# A nanobody against a Brevundimonas DUF4160 protein

The surface covered by this nanobody lay on the DUF4160 domain-containing protein from Brevundimonas and had two parts: a strand near the N terminus and a neighboring helical face with hydrophobic, polar and acidic side chains. All structures, and every verdict on whether an edit strengthened, weakened or maintained binding, came from computation rather than measurement.

Target sequence: MPTILQIGPYRFFFYSHEPNEPPHIHVASGRATAKVWTGTVSLARSKGFPAHELGAIIRLVRSNRELFLEAWHDHFGASPNI

Starting nanobody: QVQLVESGGGLVQAGDSLRLSCAASGRTSSRDATGWFRQALGKEREFVAVIIRRPGSTYYTDSVKGRFTISRDNAKNTVYLQMNSLKPEDTAVYYCARHDPGGYLNIEAPSSYDYWGQGTQVTVSS

Residues were numbered sequentially along each chain, without an antibody numbering scheme. In the starting model, CDR3 residues Tyr104 to Ile107 ran along the target strand, with Leu105 and Ile107 making backbone hydrogen bonds to target Gln6. CDR2 faced the helix, and its Tyr59 reached both parts of the site. Arg31 in CDR1 rested on target Glu70 and formed a salt bridge with target Asp74. Each mutant was built from, and compared with, the best design so far, called the current lead.

## CDR2 and the helical face

The R53W mutant was predicted to bind more tightly than the starting design. Binder Arg53 had made no consistent contact with the target, whereas Trp53 lay against target Leu67. A broad indole ring can cover a hydrophobic patch on a helix, which probably explained the gain. This mutant became the current lead.

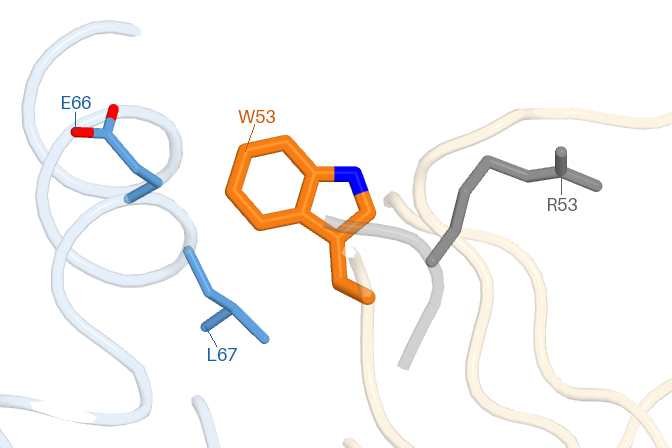
R53W beside target Glu66 and Leu67, with the old side chain in gray, the new one in orange and target residues in blue. Dashes in these pictures mark polar contacts in a single prediction; the discussion ignores those that don't recur across predictions.

## CDR1 and the strand pairing of CDR3

Together, R31K and Y104F improved predicted binding, and both were carried forward. Binder Lys31 kept the packing and salt bridge that Arg31 had made with target Glu70 in the current lead. Binder Phe104 gave up the tyrosine's hydrogen bond to target Gln6, still rested on Thr3 and Gln6, and also reached Leu5. The added hydrophobic contact may have helped, but neither edit was tested alone.

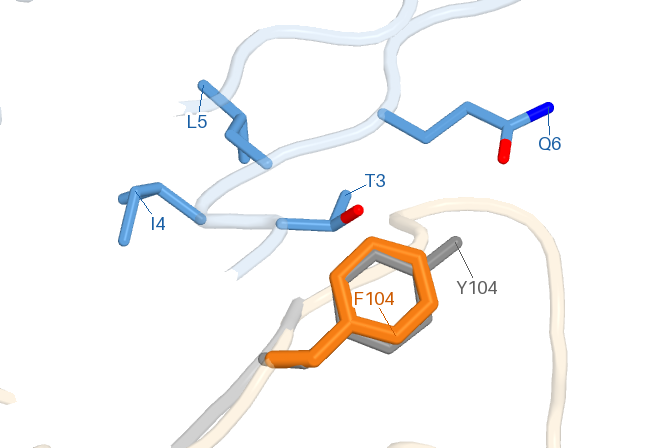
Y104F against target Thr3, Ile4, Leu5 and Gln6.

L105F was inferior by the score and was dropped. Like the leucine, binder Phe105 made backbone hydrogen bonds with target Ile4 and Gln6 and touched Leu5. Its neighbor Phe104, however, lost contact with target Leu5, suggesting that a second ring disturbed the fit of the first.

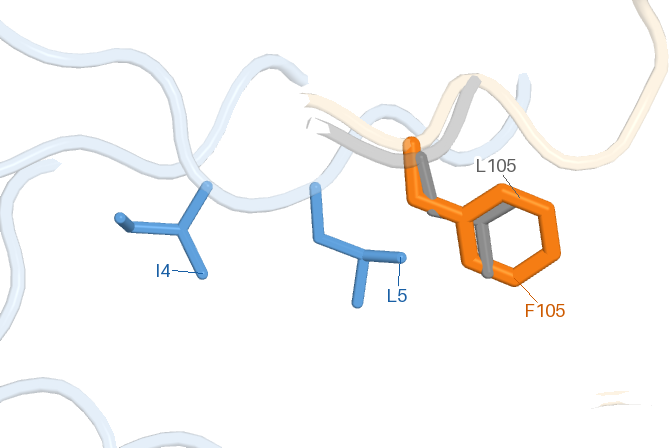
L105F next to target Ile4 and Leu5.

With N106L, predicted binding was greatly reduced. Binder Asn106 had rested against target Gln6, but the mutant could not be placed reliably on the target, so its contacts were unknown. A small amide may have suited the polar glutamine better than a hydrocarbon did.

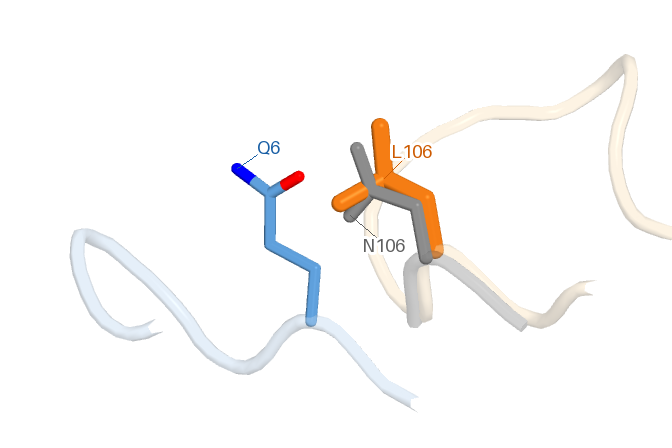
N106L near target Gln6, with the mutant superimposed on the earlier design's pose.

Combining P55Q with L105Y was predicted to be severely damaging. In the current lead, binder Pro55 touched target Ser63, while binder Leu105 paired with the strand and lay against target Leu5. No dependable arrangement emerged for the mutant. Removing proline could have loosened CDR2, and tyrosine could have crowded the strand, but the two effects could not be separated.

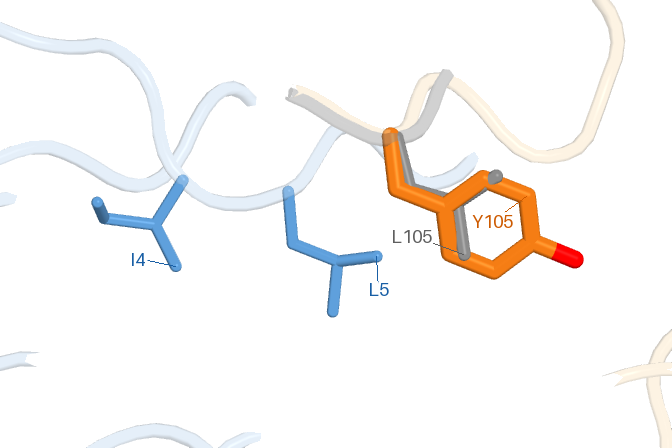
L105Y beside target Ile4 and Leu5.

## The aromatic residues of CDR2

The mutant carrying W53L and Y59S was far inferior by the score. Binder Trp53 had covered target Leu67 and Glu70, and binder Tyr59 had lain against target Ile7 and Leu60 while hydrogen bonding to Asn64. Neither smaller replacement held a lasting contact. Binder Ile52 now met target Leu67, but binder Phe104 lost target Leu5. Shrinking both rings probably left too much of the site uncovered, although each edit's share was unknown.

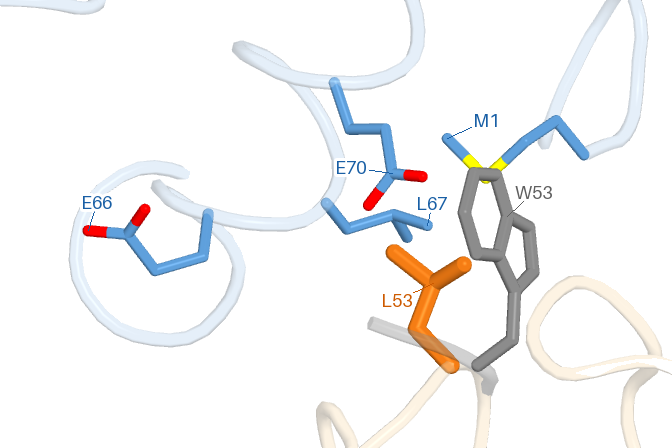
W53L with target Met1, Glu66, Leu67 and Glu70, the old binder overlaid on the new pose.

## The CDR3 side chains and Ile52 of CDR2

L105R was predicted to bind much more weakly than the current lead. Binder Leu105 had combined backbone bonds to target Ile4 and Gln6 with packing against Leu5, whereas the arginine mutant had no trustworthy placement. A long, charged side chain was plausibly a poor partner for this hydrophobic stretch.

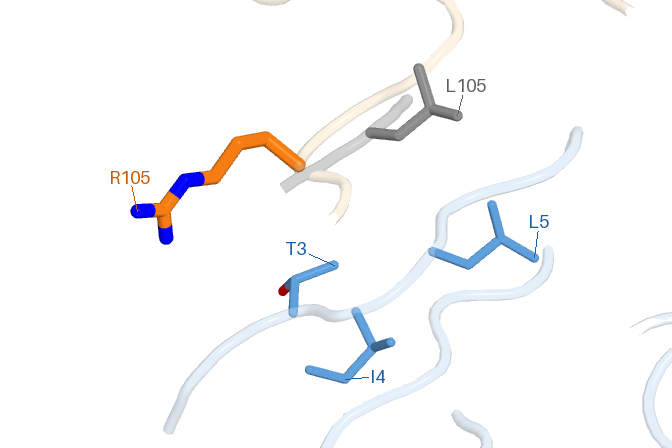
L105R alongside target Thr3, Ile4 and Leu5.

Predicted binding was reduced by F104I. Binder Phe104 had spanned target Thr3, Leu5 and Gln6, but Ile104 reached only Thr3. A salt bridge gained between binder Arg54 and target Glu70 did not make up the difference. Hydrophobicity alone seemed insufficient here, since the branched side chain lacked the reach and flat face of the ring.

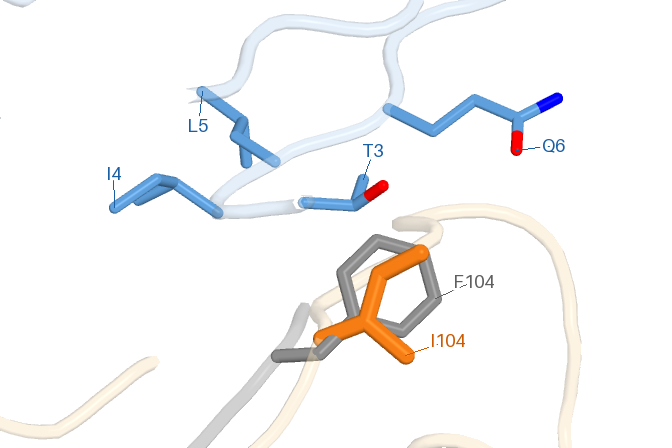
F104I with target Thr3, Ile4, Leu5 and Gln6.

The pair I52L and N106E was inferior by the score. Binder Ile52 had only grazed target Leu5, Asn64 and Leu67, and Leu52 brushed just the latter two. Binder Glu106 rested on target Gln6, as the asparagine had. These small differences did not explain the decline or show which edit caused it.

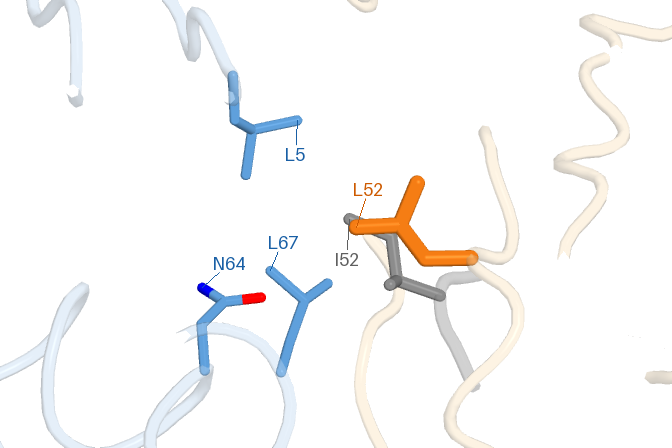
I52L among target Leu5, Asn64 and Leu67.

I107D sharply reduced predicted binding. Binder Ile107 had paired its backbone with target Gln6 and set its side chain against target Ile7; with aspartate, the nanobody's position became uncertain. Burying a carboxylate against a hydrocarbon costs it favorable contacts with water, a likely contributor to the loss.

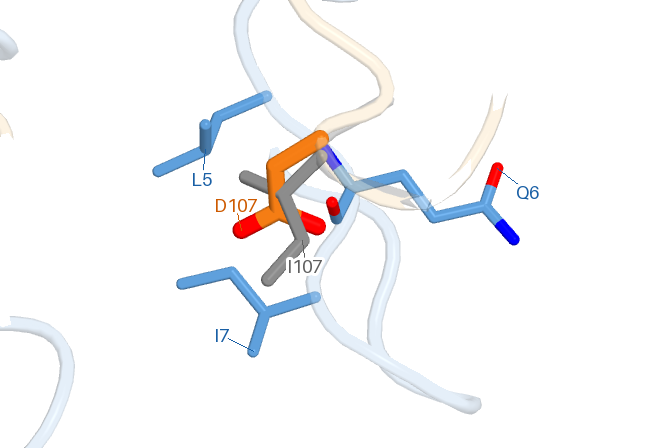
I107D near target Leu5, Gln6 and Ile7, with the mutant placed on the earlier design's pose.

## Around target Ser63 and Asn64

S57N was predicted to be highly advantageous. In the current lead, binder Ser57 had hydrogen bonded to the backbone of target Ser63. Asn57 kept that bond, packed against Ser63 and added a hydrogen bond to target Asn64. Nearby, binder Arg54 gained a salt bridge with target Glu66. The longer amide, able both to donate and to accept hydrogen bonds, appeared to match this polar patch well. The edit joined R31K, R53W and Y104F in the current lead.

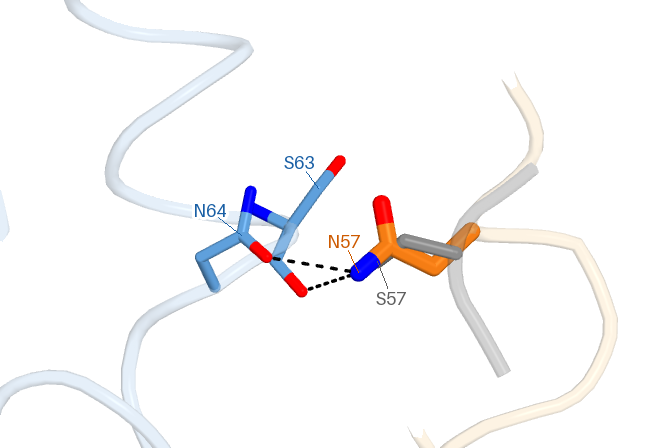
S57N facing target Ser63 and Asn64.

## Where the strand meets the helix

A mutant with Y59K and N106L was predicted to bind far more weakly. Binder Tyr59 had linked target Ile7, Leu60 and Asn64, and binder Asn106 had touched target Gln6. The new complex was too uncertain for its contacts to be read. Because N106L alone had been very damaging in an earlier lead, this result said little about lysine itself.

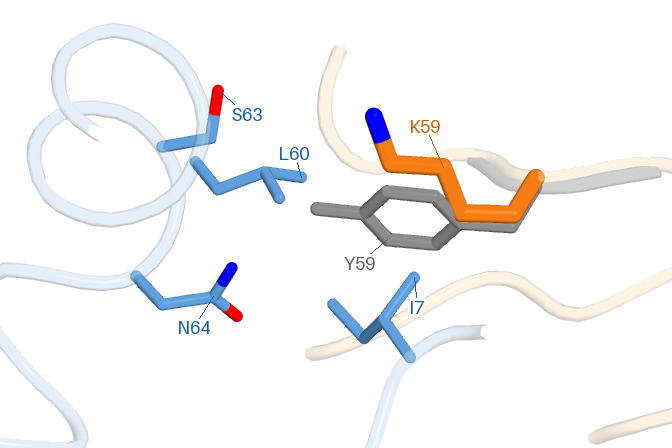
Y59K with target Ile7, Leu60, Ser63 and Asn64, the mutant overlaid on the earlier design's pose.

I52L with L105Q left the design far inferior by the score. Binder Ile52 had made only glancing contacts, while binder Leu105 had held target Ile4, Leu5 and Gln6. The mutant found no reliable binding position. Putting a polar amide beside target Leu5 was a plausible cause, though I52L could also have contributed.

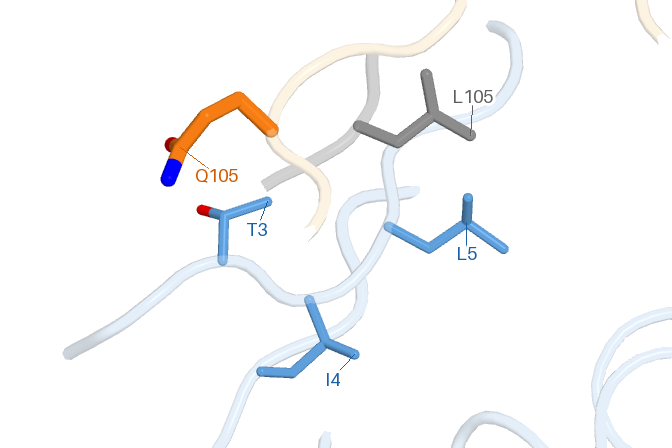
L105Q next to target Thr3, Ile4 and Leu5.

Predicted binding fell steeply with Y59W. Binder Trp59 still lay against target Ile7 and Leu60, but the tyrosine's hydrogen bond to target Asn64 was gone. An aromatic ring alone was apparently not enough: the missing hydroxyl, the bulkier indole or both may have spoiled the fit.

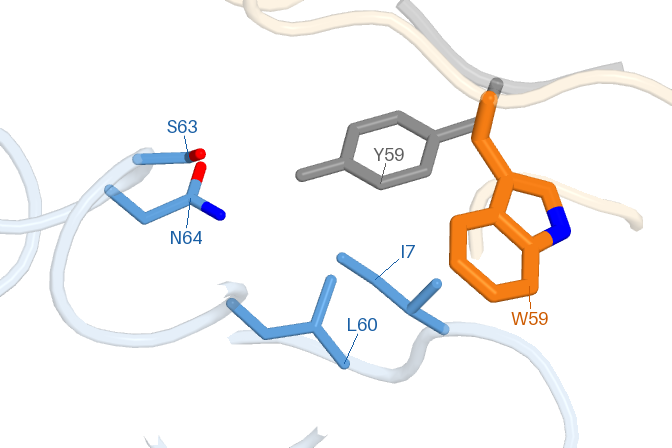
Y59W among target Ile7, Leu60, Ser63 and Asn64.

## CDR3 at either end of the strand

The I107M edit was predicted to be strongly damaging. Binder Met107 retained both the backbone bonding to target Gln6 and the packing against target Ile7, so the contacts did not account for the result. One possibility was that isoleucine, being beta-branched, supported an extended backbone better than flexible methionine.

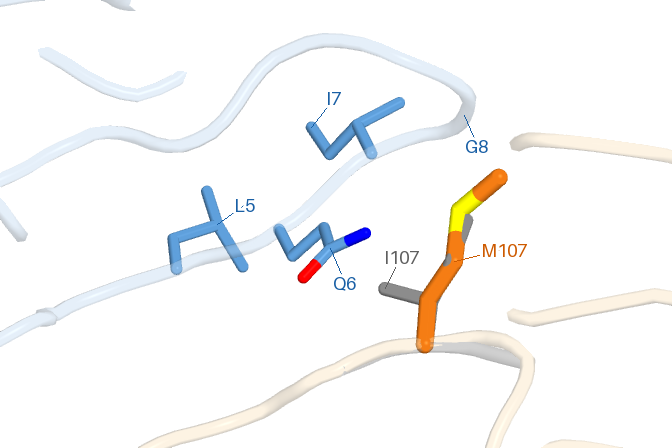
I107M beside target Leu5, Gln6, Ile7 and Gly8.

For I107E, predicted binding was much weaker than for the current lead. Binder Ile107 had sat against target Gln6 and Ile7, but the glutamate mutant yielded no credible complex. As with aspartate, a negative charge seemed ill suited to a position facing hydrophobic Ile7.

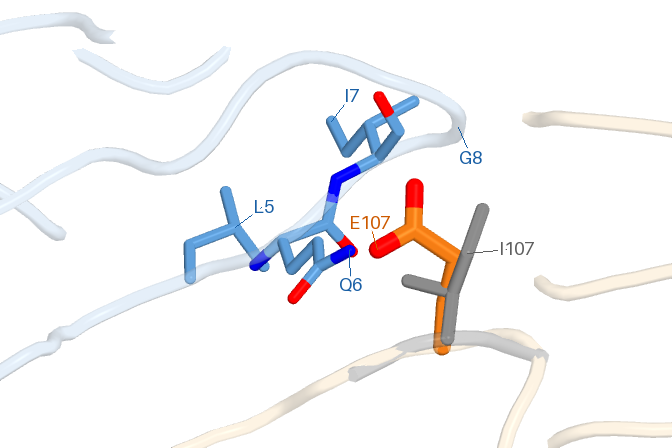
I107E near target Leu5, Gln6, Ile7 and Gly8, with the mutant superimposed on the earlier design's pose.

F104D was inferior by the score and was not kept. In the current lead, binder Phe104 lay across target Thr3, Ile4, Leu5 and Gln6, whereas Asp104 touched only Thr3. Isoleucine had been limited to the same residue, which pointed to the loss of the ring's coverage more than to the added charge.

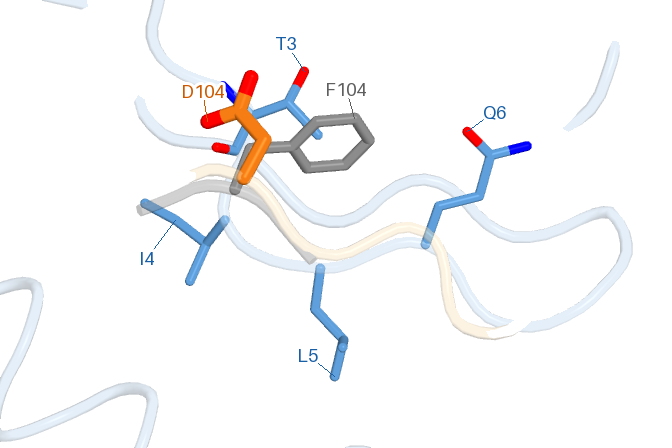
F104D against target Thr3, Ile4, Leu5 and Gln6.

## The whole interface

The best design carried R31K, R53W, S57N and Y104F. It was far superior to the starting nanobody by the score, and its interface was predicted with confidence.

Final nanobody: QVQLVESGGGLVQAGDSLRLSCAASGRTSSKDATGWFRQALGKEREFVAVIIWRPGNTYYTDSVKGRFTISRDNAKNTVYLQMNSLKPEDTAVYYCARHDPGGFLNIEAPSSYDYWGQGTQVTVSS

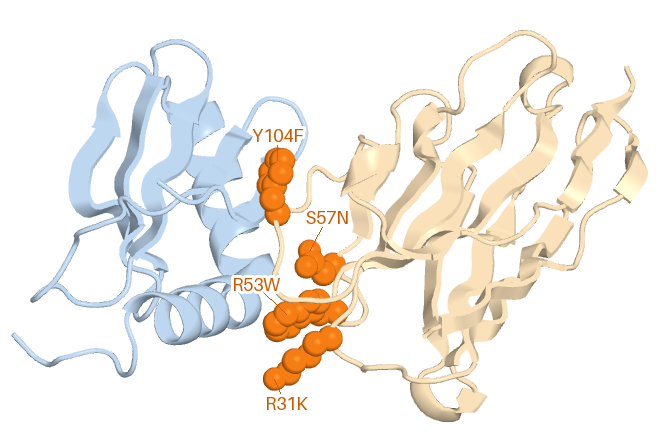
The final complex, with the target in pale blue, the binder in pale orange and side chains that differ from the start as orange spheres.

Along the strand, the predictions favored a CDR3 whose backbone paired with target Ile4 and Gln6 and whose side chains fitted closely. That meant a phenyl ring at binder position 104 to cover target Thr3 through Gln6, leucine at 105 against target Leu5, a small amide at 106 beside target Gln6, and isoleucine at 107 against target Ile7.

On the helix, they favored a large aromatic at binder position 53 over target Leu67 and asparagine at 57 to hydrogen bond with target Ser63 and Asn64. Tyrosine at 59 joined the two parts of the site, packing against target Ile7 and Leu60 while bonding to Asn64. Basic residues at binder positions 31 and 54 complemented target Glu70 and Glu66, respectively, although the need for those charges was never tested.

The predictions argued against acidic residues or methionine at binder position 107, arginine or an aromatic ring at 105, leucine at 106, tryptophan at 59 and removal of the ring at 104. Even hydrophobic replacements that kept the same packing partners reduced predicted binding, so side-chain shape appeared to matter alongside chemical class.